The target is holo-[acyl-carrier-protein] synthase from the Terrabacteria group.

Target sequence: MIIGVGIDVVDIARFGETLHRTPALLDRLFTEEERGLGIASLAARFATKEALAKALGAPVGLHWTDARVVTNDDGKPSLEIGGSVQARANDLGVDSFHVSMSHDAGVASAIVIAEG

Starting nanobody (VHH), with each chain numbered sequentially as shown: QVQLVETGGGLVQPGGSLRLSCTASGFTFSEYRMNWVRQAPGKGLEWLSGIDDDGSIAYYADSVKGRFTISRDNAKNTLYLQMNSLQPDDTAVYFCAKAARFGKPVTEGDKGAIWGQGTQVTVSS

Structure prediction before any mutation:
């Protein structure tokens, strides 16, 4: 059963400028493993985390670093969740996520489907 | 076991050219900004060039701008440095590097940066 769906779109260049201007934002949005990614990949991760929050009903108290987007060797994305994100998923009866990310034309986009 | 392996170094005369390669394994190469740095004998590390994850934007130190060209082939997990108009001052060990943190130069306290073993470039007549 689909419990929630989220979609988000991020301007890659603008996101990069924001990260350069405000280095502390990198720490608030991304886990240590994510922080070394290039800008297109970071923008896609941010879009995914925004989509995830929307799929979970946009609750207060979600910590961005409680979700990590990982990719396999073929570039297929998935979510690793913990802490506040796991607690919210449990409250909603979510037991799996489906994720797609893409970037083209200077824009990164993502969709997250929460399923239970 | 992240690994970076540089090749293509050697001895070349002033004015000559070399193309360095760096083959990456153990991580998703196409998602990371990559860099070239060098270390001349008795000197510190000097950042030379970087390229964004999709290859769309390249950056150069003033000392090599116009002479060196960074590129990448994400399908082959390979980073390149084309070096033209080489001079004796370019003699160094050349390293490719994977940064641990966006926006921080790999030569300025990036403790999680990963480096290859380096390849020697010697420019002499």
């Amino acid at each position: 059963m689909i419990i929630g769906v989220g979609i988000d779109v991020v301007d890659i260049a603008r996101f990069g400028e924001t990260l350069h201007r405000t280095p502390a934002l990198l720490d608030r949005l991304f886990t240590e493993e994510e922080r070394g990614l290039g800008i297109a990949s970071l923008a896609a991760r941010f879009a995914t985390k925004e989509a995830l929050a929307k799929a979970l009903g946009a609750p207060v108290g979600l910590h961005w670093t409680d979700a990590r987007v990982v990719t396999n060797d073929d570039g297929k994305p998935s979510l690793e969740i913990g802490g506040s994100v796991q607690a919210r998923a449990n409250d909603l009866g979510v037991d799996s996520f489906h994720v797609s990310m893409s970037h083209d034309a200077g824009v990164a986009s993502a969709i997250v489907i929460a399923e239970g | 076991q992240v690994q970076l392996v540089e090749t293509g170094g050697g001895l070349v005369q002033p004015g000559g050219s070399l193309r360095l390669s760096c083959t990456a394994s153990g991580f998703t190469f196409s998602e990371y900004r990559m860099n070239w740095v060098r270390q001349a004998p008795g000197k510190g590390l000097e950042w030379l060039s970087g390229i964004d994850d999709d290859g769309s934007i390249a950056y150069y130190a003033d000392s090599v701008k116009g002479r060196f060209t960074i590129s990448r082939d994400n399908a082959k997990n390979t980073l390149y440095l084309q070096m033209n108009s080489l001079q004796p001052d370019d003699t160094a060990v050349y390293f490719c590097a994977k940064a641990a943190r966006f926006g921080k130069p790999v030569t300025e306290g990036d403790k999680g940066a990963i480096w290859g073993q380096g390849t020697q470039v010697t420019v002499s007549s």

All structures and binding effects here are model predictions, and experiments might show otherwise.

The first round mutates D to T at position 53 of the binder, in CDR2, and the variant scores far below the starting design. D53 rests against target G38 and A40 and hydrogen-bonds to both the backbone and the side chain of target S41. With threonine, the model finds no reliable pose. A branched, neutral side chain appears to be a poor substitute for the carboxylate, and the start remains the working design.

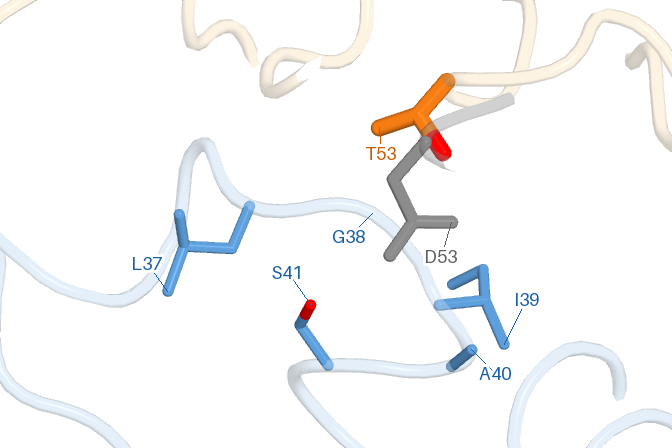
D to T at binder position 53, with the old side chain in gray, the new one in orange and target L37 through S41 in blue. Each close-up shows one of several predicted models, with close polar atoms joined by dashes; the text goes by what most predictions agree on, which may be fewer bonds.

Round 2 changes D to I at position 52, also in CDR2, and is expected to reduce affinity sharply. D52 only grazes target I39, yet the isoleucine variant cannot be placed with confidence. So slight a contact does not explain the loss; the aspartate may help shape the binder's loop.

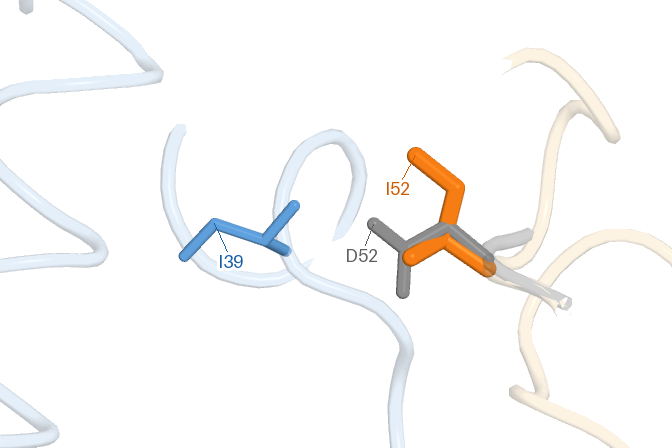
D to I at binder position 52 near target I39, with the variant laid onto the earlier design's pose.

In round 3, A to W at position 100 in CDR3 scores about level with the working design and is not kept. A100 makes a backbone-to-backbone hydrogen bond with target G36, whereas the bulky tryptophan finds no lasting partner. The pose shifts, and binder R33 gains hydrogen bonds to the backbone of target R35, G36 and L37. These may offset the losses: binder E31 gives up its packing on target S41 and its salt bridge with target R45, and binder D53 loses its bond to the S41 backbone.

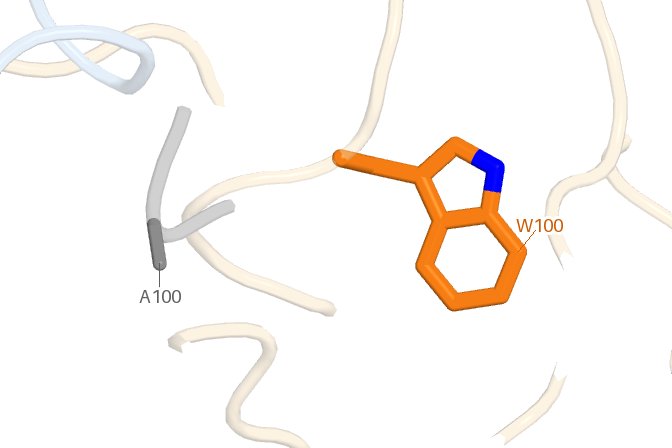
A to W at binder position 100, with the old binder laid onto the new pose.

With D to P at position 53, the round 4 variant is far less likely to bind, by the model. No dependable pose emerges. Proline lacks the carboxylate that engages target S41 and also constrains the loop backbone, and either could contribute.

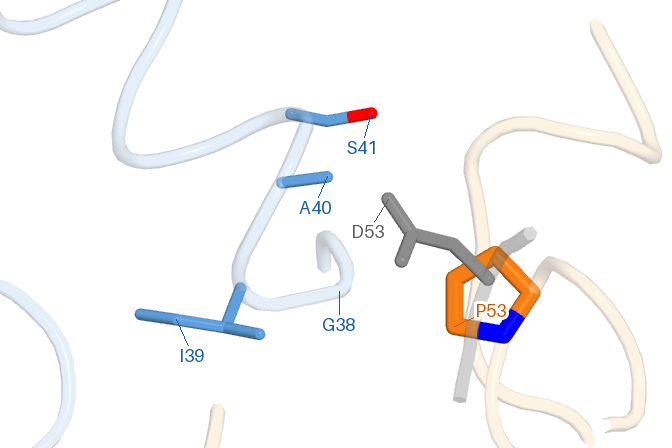
D to P at binder position 53, beside target G38, I39, A40 and S41.

Round 5, R to M at position 101 in CDR3, leaves predicted affinity about unchanged. R101 lies against target L26 and forms a salt bridge with target D27, but it also sits near the like charge of target R35. Neutral methionine holds no steady contact. The pose shifts, with the same gains at binder R33 and losses at binder E31 and D53 as in round 3, so the tie may reflect compensation across the interface. R101 stays.

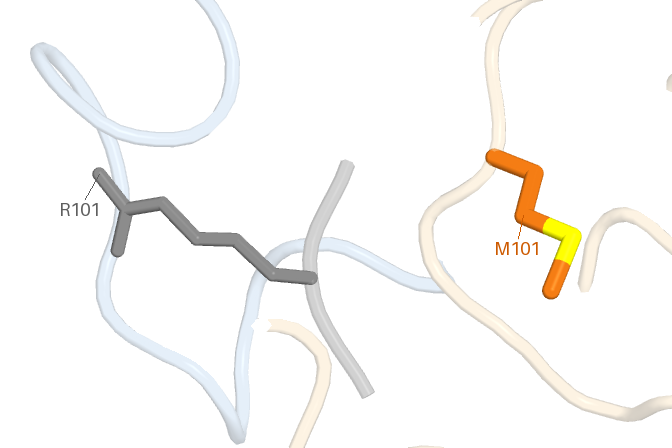
R to M at binder position 101, with the old binder laid onto the new pose.

In round 6, E to K at position 31 in CDR1 gives a variant about as likely to bind, by the model, as the working design. Lysine preserves the backbone hydrogen bond with target G38 but loses the glutamate's contacts with target S41, R45 and T71, including the salt bridge. In the shifted pose, binder D53 no longer bonds to target S41, nor binder A100 to target G36. Binder R33 again picks up the target backbone from R35 to L37, which may cushion the charge reversal. The mutation is not adopted.

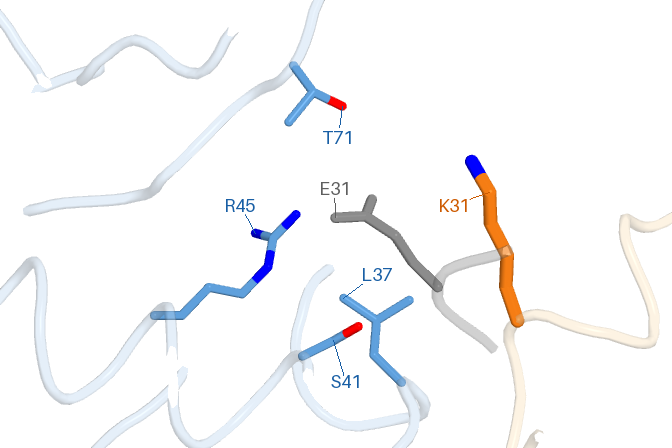
E to K at binder position 31, with target L37, S41, R45 and T71.

Round 7 makes the mutation Y to F at position 32 in CDR1 and scores on a par with the working design. Both rings lie against target G36 and L37, suggesting that the hydroxyl adds little here. Y32 is retained.

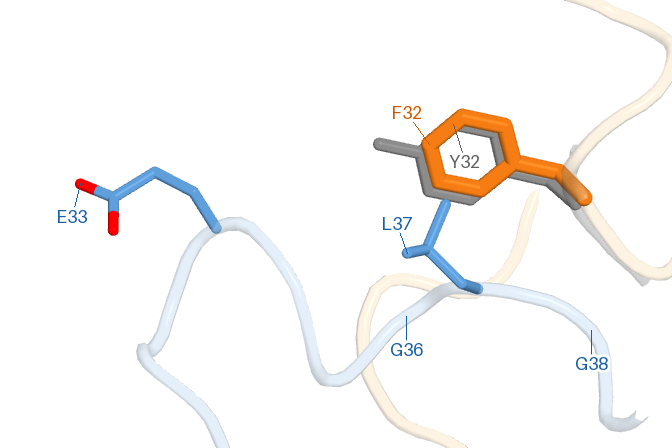
Y to F at binder position 32, with target E33, G36, L37 and G38.

R to K at position 101, in round 8, is expected to reduce affinity greatly. Lysine keeps the positive charge, but no confident pose replaces the one in which arginine meets target L26 and D27. Since methionine is tolerated without those contacts, their loss alone does not explain the result.

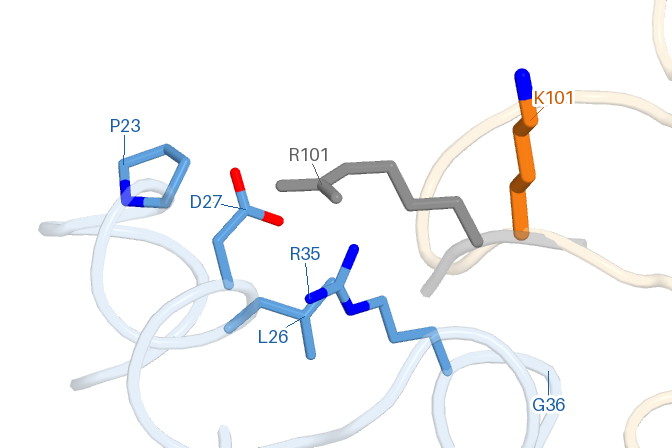
R to K at binder position 101, with target P23, L26, D27, R35 and G36.

Round 9 tests D to M at position 53, which scores far below the working design. The model cannot settle on a complex. A long, nonpolar side chain is presumably ill suited to the polar groups that target S41 presents to the aspartate.

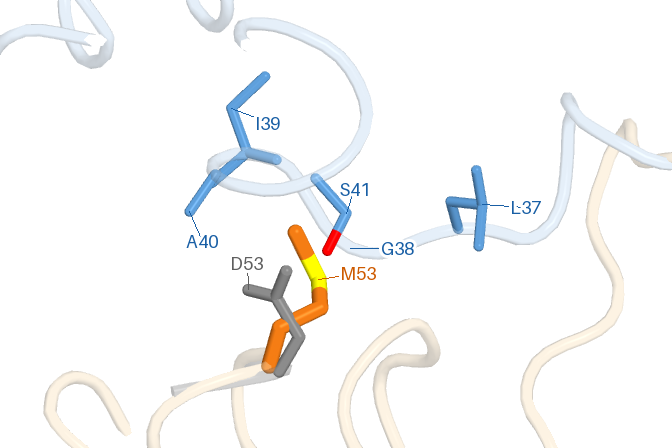
D to M at binder position 53 near target L37 through S41, with the variant laid onto the earlier design's pose.

In round 10, F to Y at position 102 in CDR3 is expected to enhance affinity. F102 sits among target L19, H20, L26, I39 and L42, a largely hydrophobic patch, while its backbone bonds to that of target R35. Tyrosine preserves the nonpolar packing and the backbone bond, and turns the H20 contact into a hydrogen bond. The gain plausibly comes from adding a polar tip without giving up the ring. Y102 enters the working design.

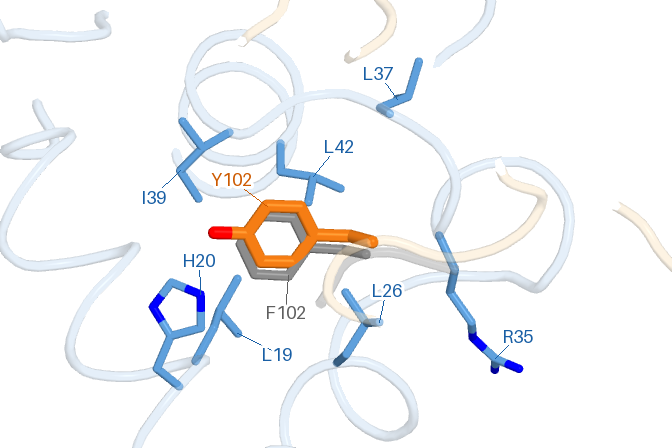
F to Y at binder position 102, with target L19, H20, L26, R35, I39 and L42.

Round 11 mutates A to G at position 100, with essentially no change in predicted affinity. In the current working design the alanine only brushes target R35 and G36, and glycine does the same. Together with the tryptophan result, this suggests that the side chain here matters little. A100 stays.

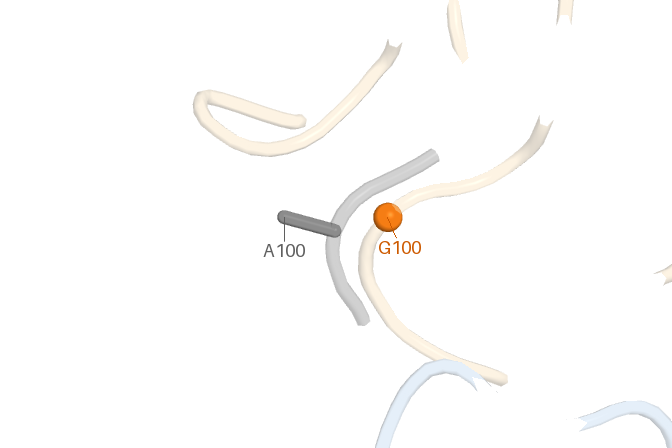
A to G at binder position 100, with no target residue close enough to be drawn.

R to A at position 33 in CDR1 makes the round 12 variant more likely to bind, by the model. Both residues make only marginal contact with target G38, so the contacts do not explain the gain. The arginine bonds to the target backbone in the shifted poses of earlier rounds, but in this pose its bulk or charge may be a burden. A33 is carried forward with Y102.

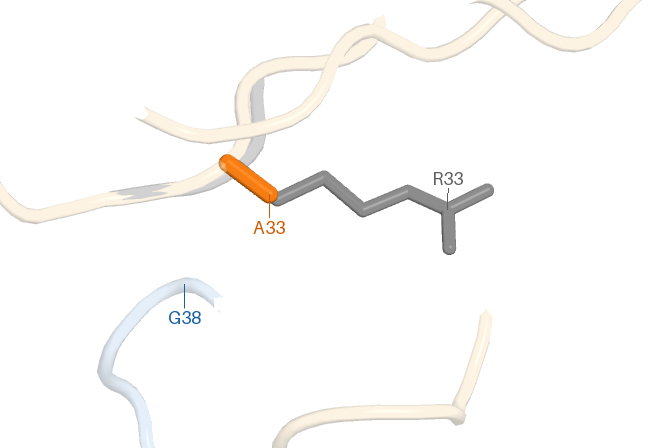
R to A at binder position 33, beside target G38.

Round 13 introduces D to R at position 53 and scores far below the updated working design. In that design, D53 hydrogen-bonds to the backbone of target I39, A40 and S41, as well as to the S41 side chain. These residues begin a helix, where exposed backbone NH groups generally favor a negative charge. Arginine is long and positive, which may be why it yields no reliable pose.

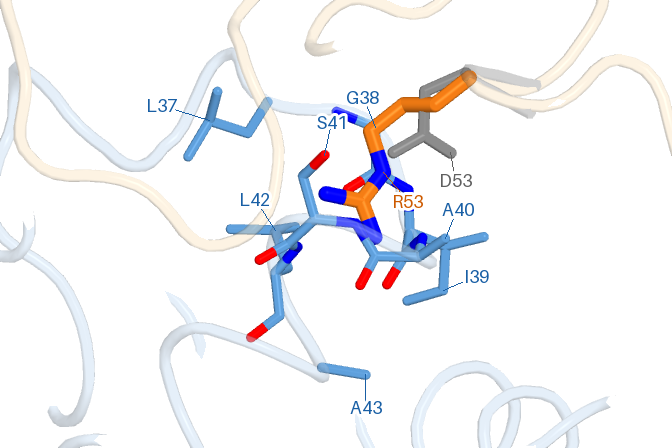
D to R at binder position 53 near target L37 through A43, with the variant laid onto the earlier design's pose.

In round 14, D to L at position 53 leaves the binder much less likely to bind, by the model. Leucine resembles aspartate in shape, but its side chain cannot accept hydrogen bonds from the start of the target helix. Consistent with this, no pose is predicted with confidence.

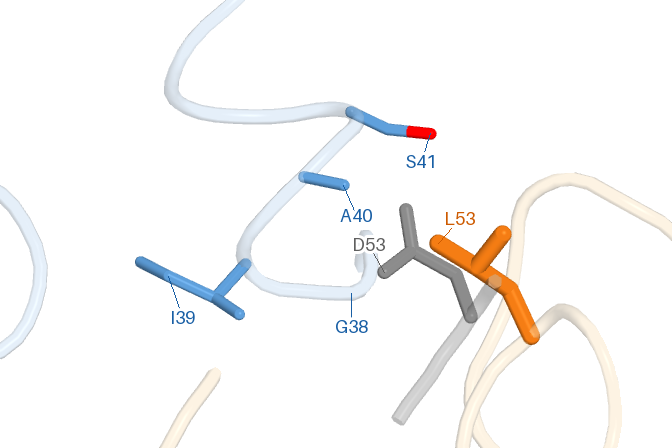
D to L at binder position 53, with target G38 through S41.

Round 15 changes D to Q at position 53 and is expected to reduce affinity markedly. Glutamine reproduces the aspartate's packing and hydrogen bonds, and further bonds appear from binder E31 to target S41 and from binder A100 to target G36. The contacts therefore do not account for the drop. One inference is that the site favors the charge or shorter reach of aspartate over hydrogen bonding alone.

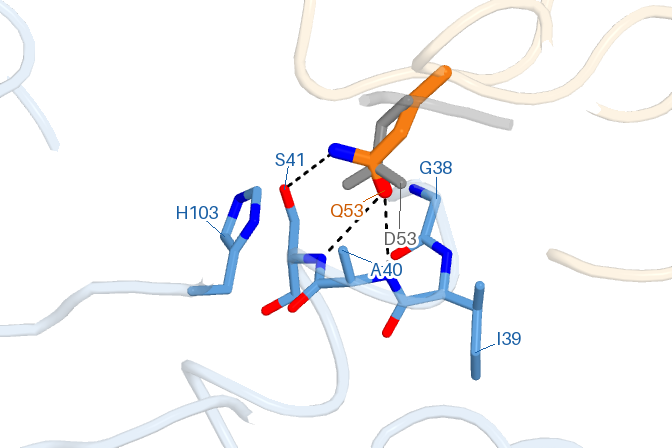
D to Q at binder position 53, with target G38 through S41 and H103.

Round 16 repeats D to T at position 53, now alongside binder A33 and Y102, and scores far below the working design. As in the first round, the variant has no trustworthy pose. The retained mutations evidently do not make up for the aspartate's hold on target I39, A40 and S41.

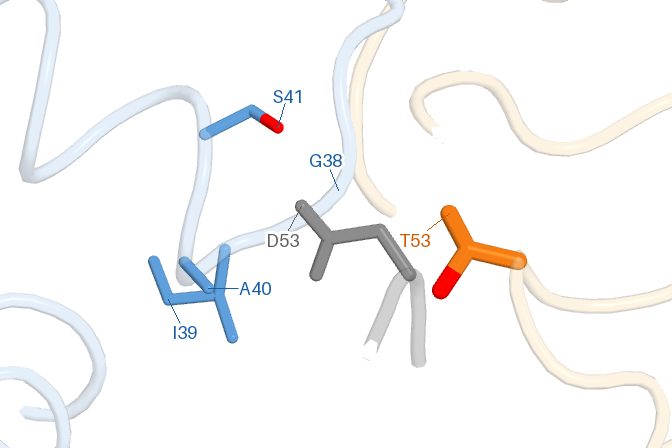
D to T at binder position 53, with target G38, I39, A40 and S41.

With A to E at position 33, round 17 is expected to reduce affinity substantially. Where alanine only skims target G38, the glutamate residue forms a backbone-to-backbone hydrogen bond with target G36, and binder R101 gains a bond to the backbone of target P23. However, binder D53 loses its bond to the backbone of target I39. A larger, charged residue may disturb the way the acidic CDR2 loop sits on the target. A33 remains.

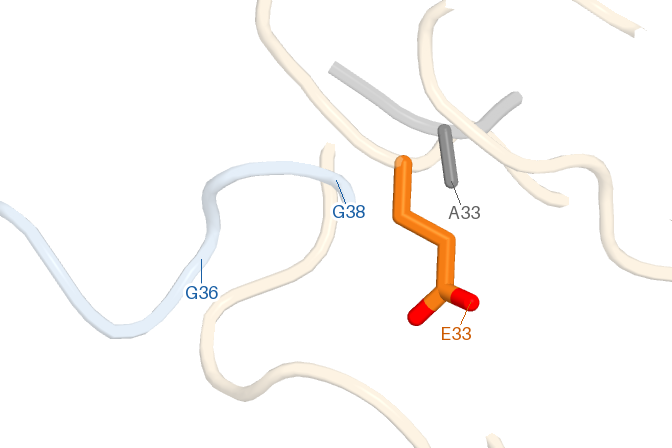
A to E at binder position 33, with target G36 and G38.

In round 18, I to S at position 57 in CDR2 scores above the working design and is kept. Neither residue makes a persistent contact with the target, so the effect seems indirect. A small polar side chain may suit the surface or shape of this loop better than a branched hydrophobic one.

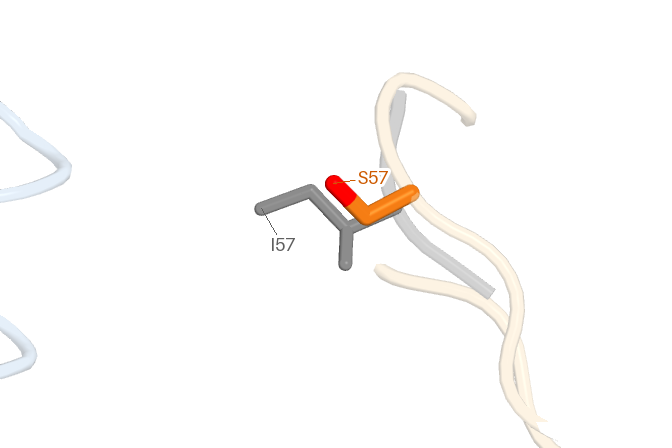
I to S at binder position 57, with no target residue close enough to be drawn.

The best design overall combines R to A at position 33, I to S at position 57 and F to Y at position 102. It scores far above the start, and its interface is predicted with confidence.

Final sequence: QVQLVETGGGLVQPGGSLRLSCTASGFTFSEYAMNWVRQAPGKGLEWLSGIDDDGSSAYYADSVKGRFTISRDNAKNTLYLQMNSLQPDDTAVYFCAKAARYGKPVTEGDKGAIWGQGTQVTVSS

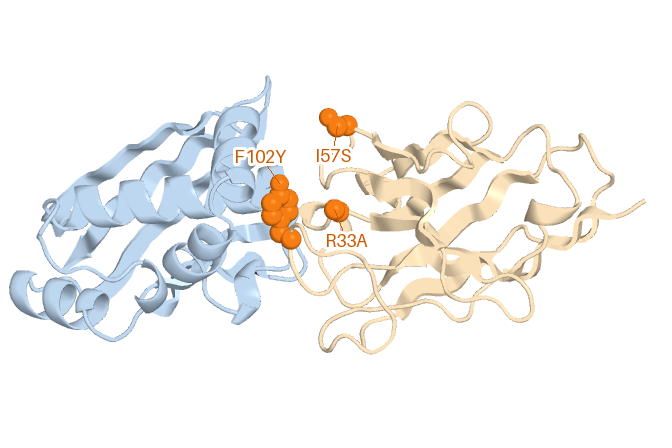
The whole final complex, with the target in pale blue, the binder in pale orange and the side chains that differ from the start as orange spheres.

The predictions favor a binder that follows the target's G36 to G38 loop and engages the helices on either side. The clearest requirement is aspartate at binder position 53, a short, negative side chain that bonds to the helix start at target I39, A40 and S41. Threonine, proline, methionine, arginine, leucine and glutamine all score far below it. Beside it, binder D54 rests on target A40 in the final complex, and binder D52 is best kept, judging by the one replacement tried.

In CDR3, the model prefers tyrosine at position 102, with its ring against target L19, I39 and L42 and its backbone bonded to target R35. Its hydrogen bond to target H20 and its packing on target L26 are absent from the final complex, so the reason for its advantage over phenylalanine remains uncertain. Binder R101 pairs with target D27 and binder E31 with target R45, although each salt bridge can be lost from the starting design at little predicted cost when the pose shifts. Either tyrosine or phenylalanine at binder position 32 covers target G36 and L37, and binder position 100 tolerates both glycine and tryptophan.

Where direct contact is slight or absent, the predictions favor small, uncharged side chains: alanine at binder position 33 and serine at 57. The changes they weigh against most are any tested replacement of binder D53, isoleucine at 52, glutamate at 33 and the seemingly conservative lysine at 101.